# Mutating a minibinder against acylphosphatase

The target is acylphosphatase from unclassified Elusimicrobiota.

Target sequence: MRLSFRISGRVQGVGYRWFVKEAAAKHAVAGWVRNALDGAVEGEAQGGVPALDSFLKEIKSGHPWAEVQEAETQEMLDSQTAEKDFHIKPTA

Starting binder: NAEREFVLRAAREDPFFRRKFREKLRIFEEQKRAREAARGREETPAEREEAVEHFFRSFYYLVLDELDAEAERQ

A model of the two together, with the target as the first chain:
């Protein structure tokens, strides 16, 4: 299963992207994360449904300094992906 | 450990990270007091150590995030 996600709030400038990357590694989730120009953090995550659920729960509430106001997710159509890791992409 | 040593060096040598480190330390102590109030007791030594480790790891991520942002501007 692959999801897109968008996290709104005070989530940039506090090390959140690295926190998300480590949470993905912890739960065996592949994909990517980046800062968006509007201040949100966004990305795509792929893994088993239980792994994705655990990953999403951790990134919504586990960071000591991020203030997550909203977390939006959307299931994506199966697309060919070669990602075996989770990585940080440049701001866009 | 290596993360803690890296963080302390960054805070010692860079005014930007030093200011951020002091700011996050104040929040850390505030969060500690809030946890103790909610639990109705003081944190155990194990809980304290876990919280300190989490703090340093989180600040380490803050430093890495800033370095990534600087690299993007080049």
């Amino acid at each position: 299963m692959r999801l897109s996600f968008r996290i709104s709030g005070r989530v940039q400038g506090v090390g959140y992207r690295w926190f998300v990357k480590e949470a993905a590694a912890k739960h065996a989730v592949a994909g990517w994360v980046r800062n968006a120009l509007d201040g949100a953090v966004e990305g795509e995550a792929q893994g088993g449904v239980p792994a994705l659920d655990s990953f999403l729960k951790e990134i919504k509430s586990g960071h000591p300094w991020a203030e997550v106001q909203e977390a939006e997710t959307q299931e994506m159509l199966d697309s060919q992906t070669a990602e075996k890791d989770f990585h940080i992409k440049p701001t866009a | 450990n290596a993360e803690r040593e890296f963080v302390l060096r960054a805070a010692r040598e860079d005014p930007f990270f030093r200011r951020k480190f002091r700011e996050k330390l104040r929040i850390f102590e505030e969060q500690k007091r809030a946890r103790e109030a909610a639990r109705g007791r003081e944190e155990t030594p194990a809980e304290r150590e876990e919280a300190v480790e989490h703090f340093f790891r989180s600040f380490y991520y803050l430093v890495l995030d800033e370095l990534d942002a600087e690299a993007e501007r080049q």

All structures and changes in binding here come from computation, not from measurement.

## Round 1: S58H

Suppose the binder takes on S58H. Would that be a predicted upgrade for binding?

Prediction: Yes, an upgrade. In the binder's third helix, S58 rests against target P64 and W65. Histidine keeps both contacts and also reaches target F19 and H63, so its ring probably fills space that serine leaves empty. This variant becomes the parent sequence, the best design so far and the base for further mutations.

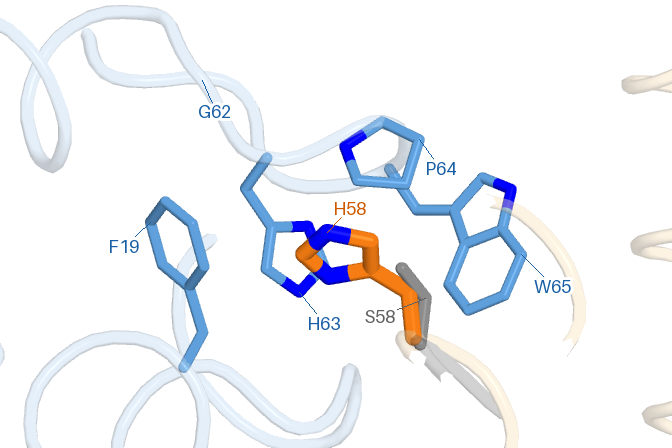
S58H beside target F19, H63, P64 and W65, with the old side chain gray, the new one orange and target residues blue. Each close-up shows one of several predicted models, with close polar atoms joined by dashes; the text follows the consensus of the predictions, so the two can differ.

## Round 2: Y60R

Is the computed effect of Y60R on affinity positive, negative, or null?

Prediction: Positive. Neither tyrosine nor arginine at this third-helix position holds a lasting contact with the target, so the contacts do not explain the gain. Y60R joins the parent sequence.

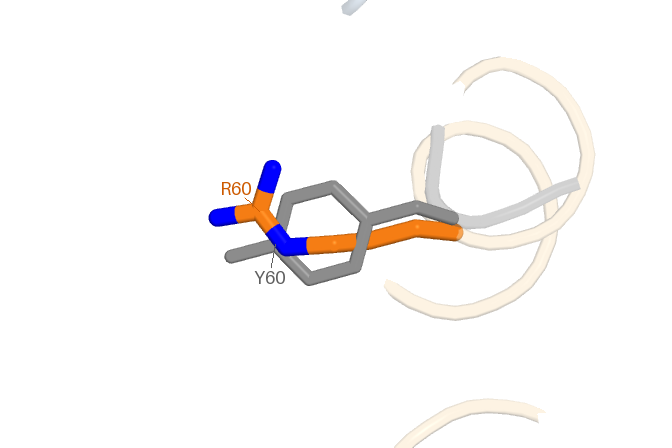
Y60R, with no target residue near enough to draw.

## Round 3: K24F+A69L

What is your verdict on K24F+A69L: tighter, looser, or the same modelled binding?

Prediction: About the same. In the binder's second helix, phenylalanine lies against target W65 as lysine does. In the third, leucine presses on target R17, which alanine only grazes. The mutations may each do little, or they may cancel. Neither is kept here.

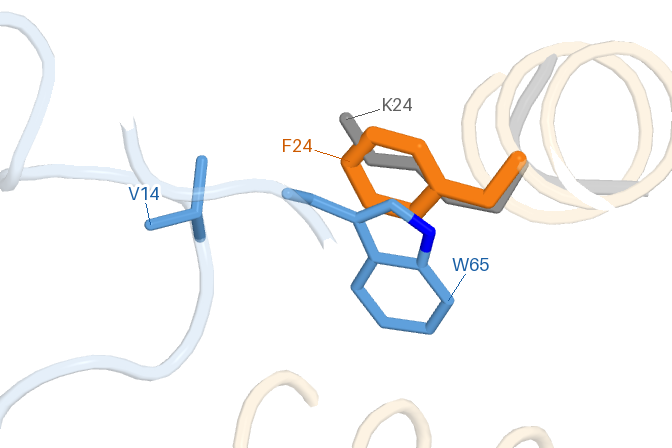
K24F beside target V14 and W65.

## Round 4: E30A

True or false: relative to the parent sequence, E30A is expected to favor binding?

Prediction: False; binding is essentially unaffected. This second-helix position has no persistent target partner with either side chain, which fits the outcome. The parent sequence stands.

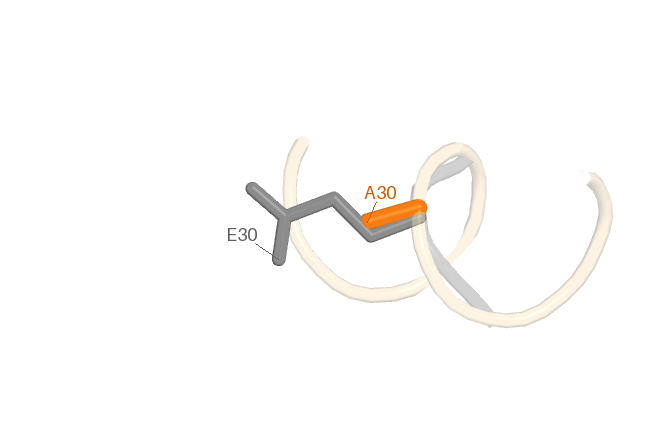
E30A, with no target residue within drawing range.

## Round 5: D65N+E72I

Suppose D65N+E72I is swapped in. Should we expect an upgrade for binding?

Prediction: No, a large downgrade. In the parent sequence, both third-helix acids form salt bridges with target R17, and binder E72 also hydrogen-bonds to target T91. The variant cannot be placed reliably on the target. Removing both negative charges beside the arginine is a plausible cause, though the two mutations' shares are unknown. Both are dropped.

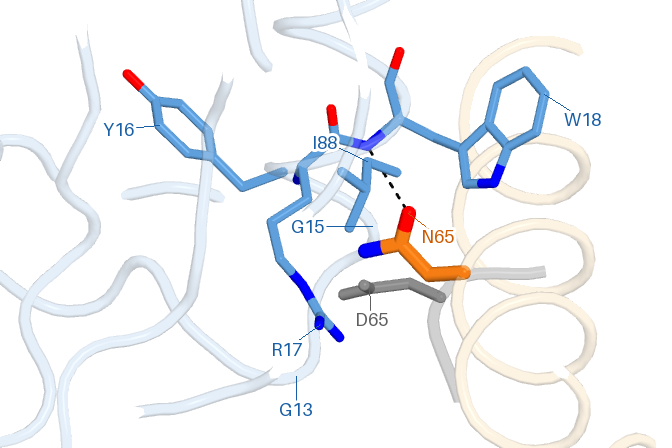
D65N among target G15, Y16, R17 and W18.

## Round 6: K24F+E72K

Does K24F+E72K have a positive, negative, or null effect on predicted affinity?

Prediction: Positive. Binder F24 keeps the contact with target W65 and adds V14, a nonpolar pairing that suits phenylalanine. Binder K72 gives up glutamate's links to target R17 and T91, stays against P90, and donates a hydrogen bond to the I88 backbone. Either mutation or both could supply the gain, and both enter the parent sequence.

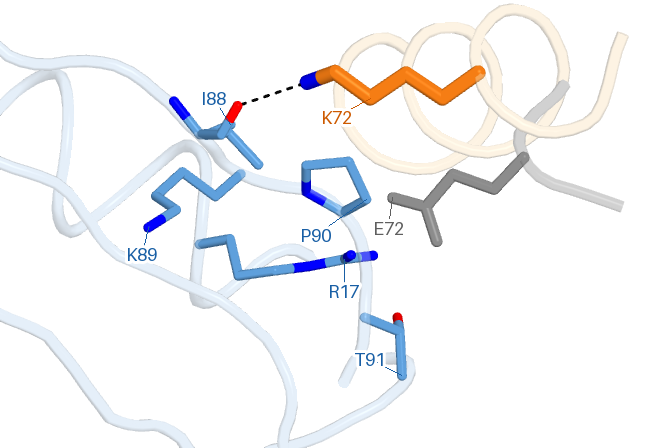
E72K near target R17, I88, P90 and T91.

## Round 7: Y61K+L62I

Tighter, looser, or the same: how does modelled binding respond to Y61K+L62I?

Prediction: Far looser. On the binder's third helix, Y61 covers W18, F19 and E22 of a target helix, while binder L62 meets target loop residues V14 and G15. No dependable bound arrangement emerges for the variant. Replacing a ring with a charged chain, reshaping its neighbor, or both may spoil the fit. The pair is discarded.

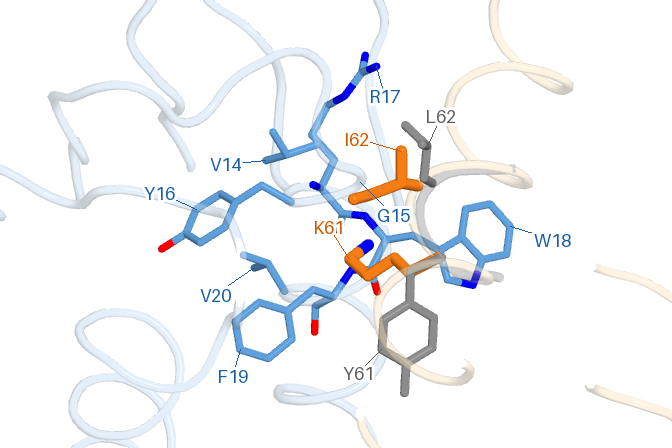
Y61K+L62I laid onto the parent sequence's pose, near target V14, G15, W18 and F19.

## Round 8: R39L+K72E

True or false: R39L+K72E is predicted to favor binding over the parent sequence?

Prediction: False; it disfavors binding. Binder position 39, in the second helix, makes no consistent target contact either way. Restoring binder E72 trades the hydrogen bond to the target's I88 backbone for one to its T91 backbone. That makes K72E the likelier cause, although it is not isolated. Neither mutation is kept.

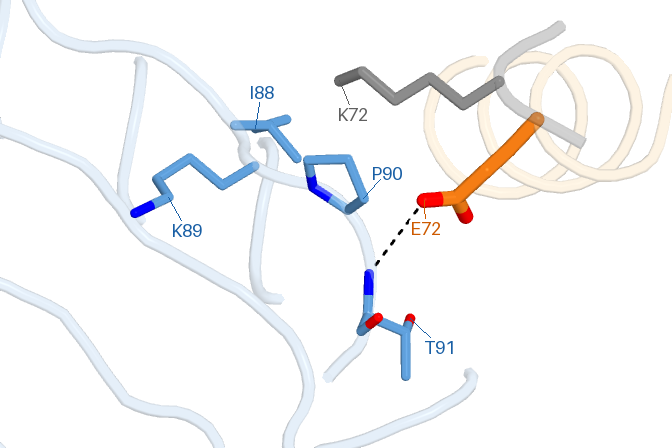
K72E beside target I88, K89, P90 and T91.

## Round 9: E30A+A69L

Imagine introducing E30A+A69L. Would computed binding get an upgrade?

Prediction: No, a downgrade. Binder position 30 still lacks a regular target partner, while L69 leans on target R17 more fully than alanine does. Binder Y61 also regains a contact with target G15. These added contacts leave the decline unexplained, and the parent sequence is unchanged.

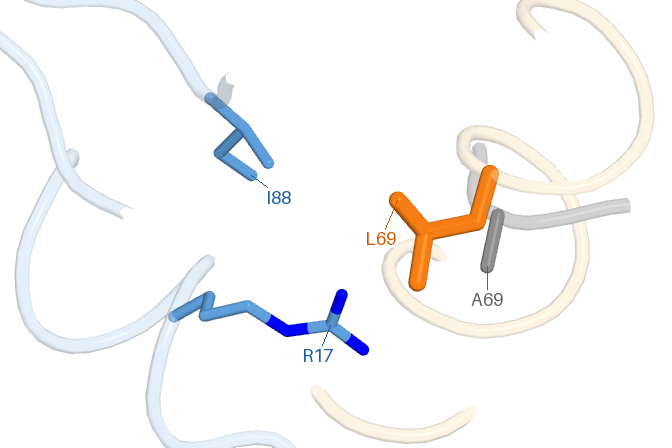
A69L next to target R17 and I88.

## Round 10: A69L

Is the expected effect of A69L alone on affinity positive, negative, or null?

Prediction: Negative. Leucine again meets target R17, and binder D65 gains hydrogen bonds to the target backbone, but binder K72 loses its bond to target I88. The added bulk may disturb its neighbors, although round 9 declines without losing that bond. In hindsight, A69L might be masking a benefit of K24F in round 3. Alanine stays.

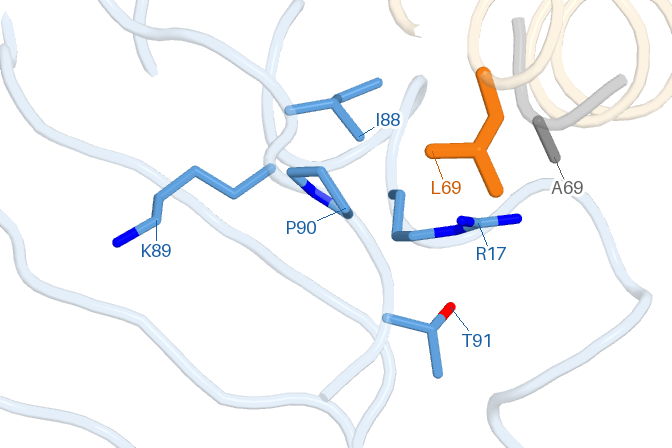
A69L with target R17, I88, K89, P90 and T91.

## Round 11: Q31K+H54E

Your verdict on Q31K+H54E: is predicted binding tighter, looser, or the same?

Prediction: Looser. From the binder's second helix, lysine preserves glutamine's hydrogen bond to the target P64 backbone. In the third, glutamate loses histidine's packing against that proline, and binder I27 also parts from target W65. Thinner packing on this target loop may explain the result, but neither mutation is tested alone. Both are set aside.

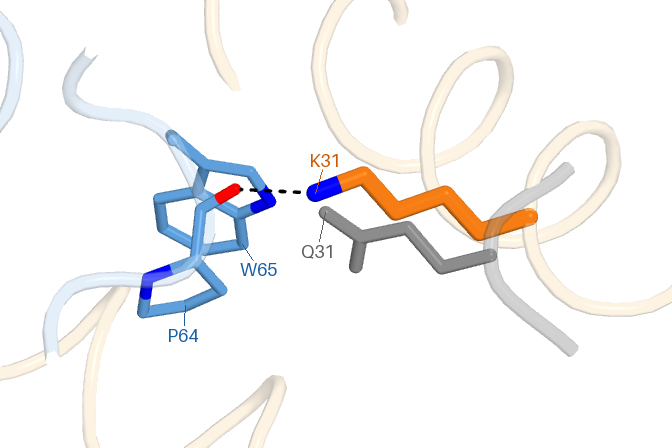
Q31K near target P64 and W65.

## Round 12: F55I

True or false: F55I is computed to favor binding relative to the parent sequence?

Prediction: False; it strongly disfavors binding. F55, in the binder's third helix, sits against target W65, and the isoleucine variant yields no trustworthy placement. Both side chains are hydrophobic, so phenylalanine's size or flat shape probably matters. F55 remains.

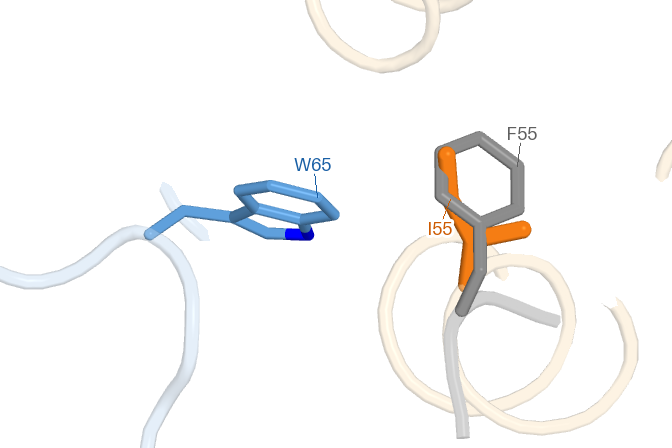
F55I beside target W65.

## Round 13: Y61L

Suppose Y61L goes in. Is that an upgrade for modelled binding?

Prediction: No, a steep downgrade. Leucine touches the same target residues as tyrosine, W18, F19 and E22, so the partners alone do not explain the loss. A broad aromatic ring may cover them more fully, which would also fit the lysine result in round 7. Tyrosine is retained.

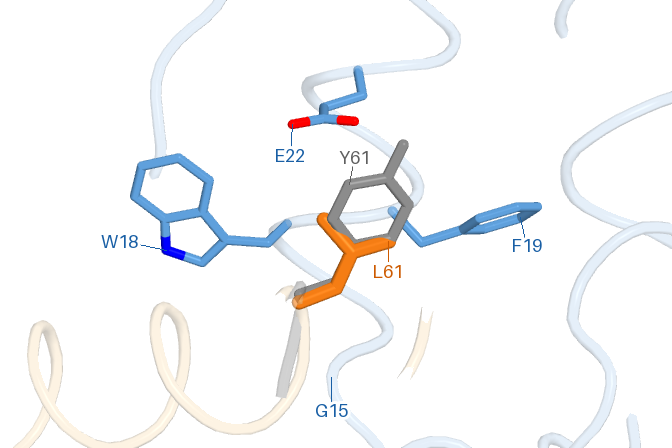
Y61L with target G15, W18, F19 and E22.

## Round 14: L62Y

Positive, negative, or null: what does L62Y do to computed affinity?

Prediction: Strongly negative. Binder L62 nestles against target V14 and G15, whereas the tyrosine variant has no reliable bound position. Glycine lets a side chain approach the target backbone closely, perhaps leaving too little room for a large ring. The parent sequence keeps leucine.

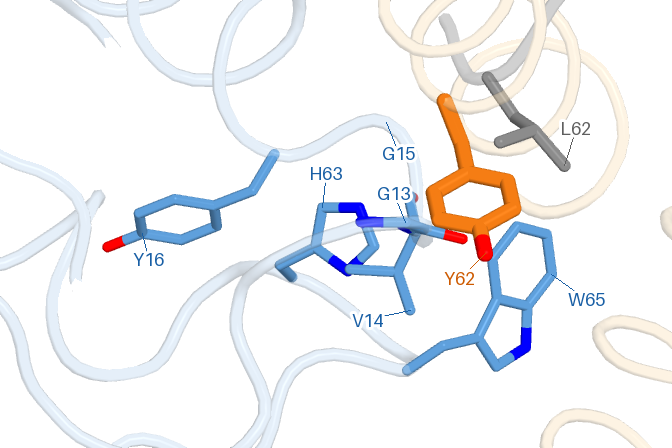
L62Y laid onto the parent sequence's pose, near target V14, G15, H63 and W65.

## Round 15: K72T

How would you call K72T: tighter, looser, or the same predicted binding?

Prediction: Looser. Threonine still touches target P90 but lacks lysine's hydrogen bond to the target I88 backbone. It is probably too short to reach. Together with the glutamate in round 8, this suggests that a long hydrogen-bond donor suits the position. Lysine stays.

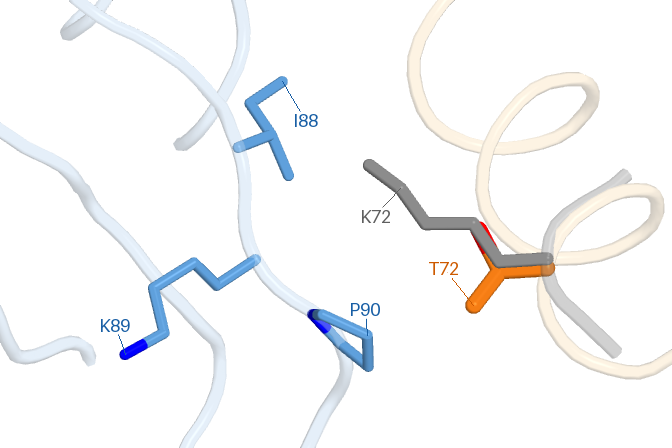
K72T beside target I88, K89 and P90.

## Round 16: L64A+K72S

True or false: compared with the parent sequence, L64A+K72S is expected to favor binding?

Prediction: False; it disfavors binding by a wide margin. At position 64 of the binder's third helix, alanine still meets target W18 but offers less nonpolar surface than leucine. Serine loses lysine's contacts with both target I88 and P90. Both shortenings may contribute, and neither is adopted.

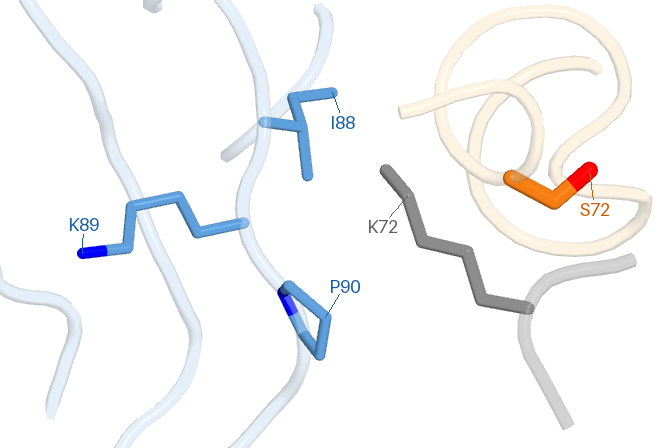
K72S near target I88, K89 and P90.

## Round 17: H58L+L64D

Suppose the binder receives H58L+L64D. Would that upgrade predicted binding?

Prediction: No, a major downgrade. In the parent sequence, binder H58 lies against target F19, P64 and W65, and binder L64 against target W18. The variant's placement is too uncertain to read contacts from. Losing the histidine ring, putting a charge beside tryptophan, or both could be responsible. The pair is not carried forward.

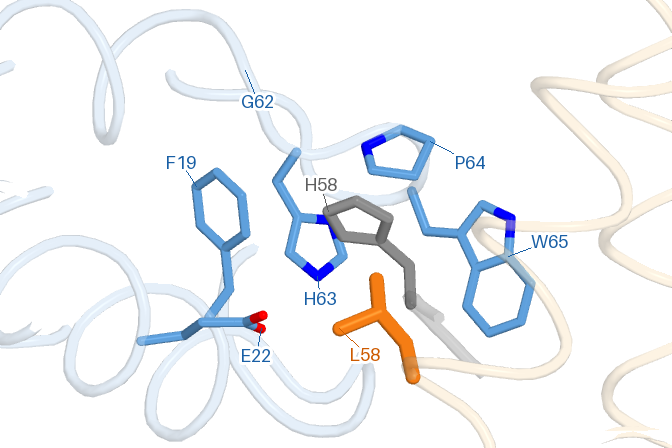
H58L among target F19, H63, P64 and W65.

## What this target wants from a binder

The best design overall carries K24F+S58H+Y60R+E72K. It is predicted to bind far better than the starting binder, and its interface is modelled with confidence.

Final binder: NAEREFVLRAAREDPFFRRKFREFLRIFEEQKRAREAARGREETPAEREEAVEHFFRHFRYLVLDELDAEAKRQ

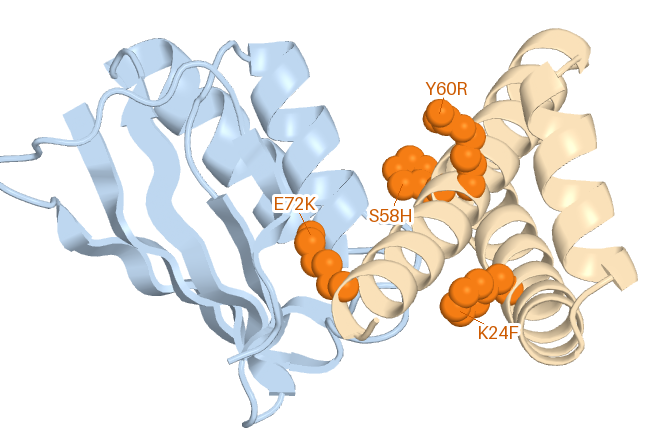
The final complex, with the target pale blue, the binder pale orange and side chains that differ from the start as orange spheres.

The predictions favor a ring-rich, largely nonpolar surface around the target's P64 and W65 loop. Binder F24, I27, F55, H58 and F59 gather around the tryptophan, while binder H54 and Q31 meet the proline through packing and a hydrogen bond to its backbone. Single mutations support histidine over serine at binder position 58 and phenylalanine over isoleucine at 55.

Along the target stretch from V14 to E22, they favor aromatic Y61 and leucine at 62 in the binder. They also appear to favor binder L64 against target W18 and acidic binder D65 against target R17, though that evidence comes from paired mutations. Binder position 72 does best with lysine reaching the target I88 backbone, and position 60 prefers arginine to tyrosine for reasons the contacts do not reveal.

In the binder, the predictions argue against aliphatic replacements for the rings at 55 and 61, extra bulk at 62 or 69, and a short side chain at 72.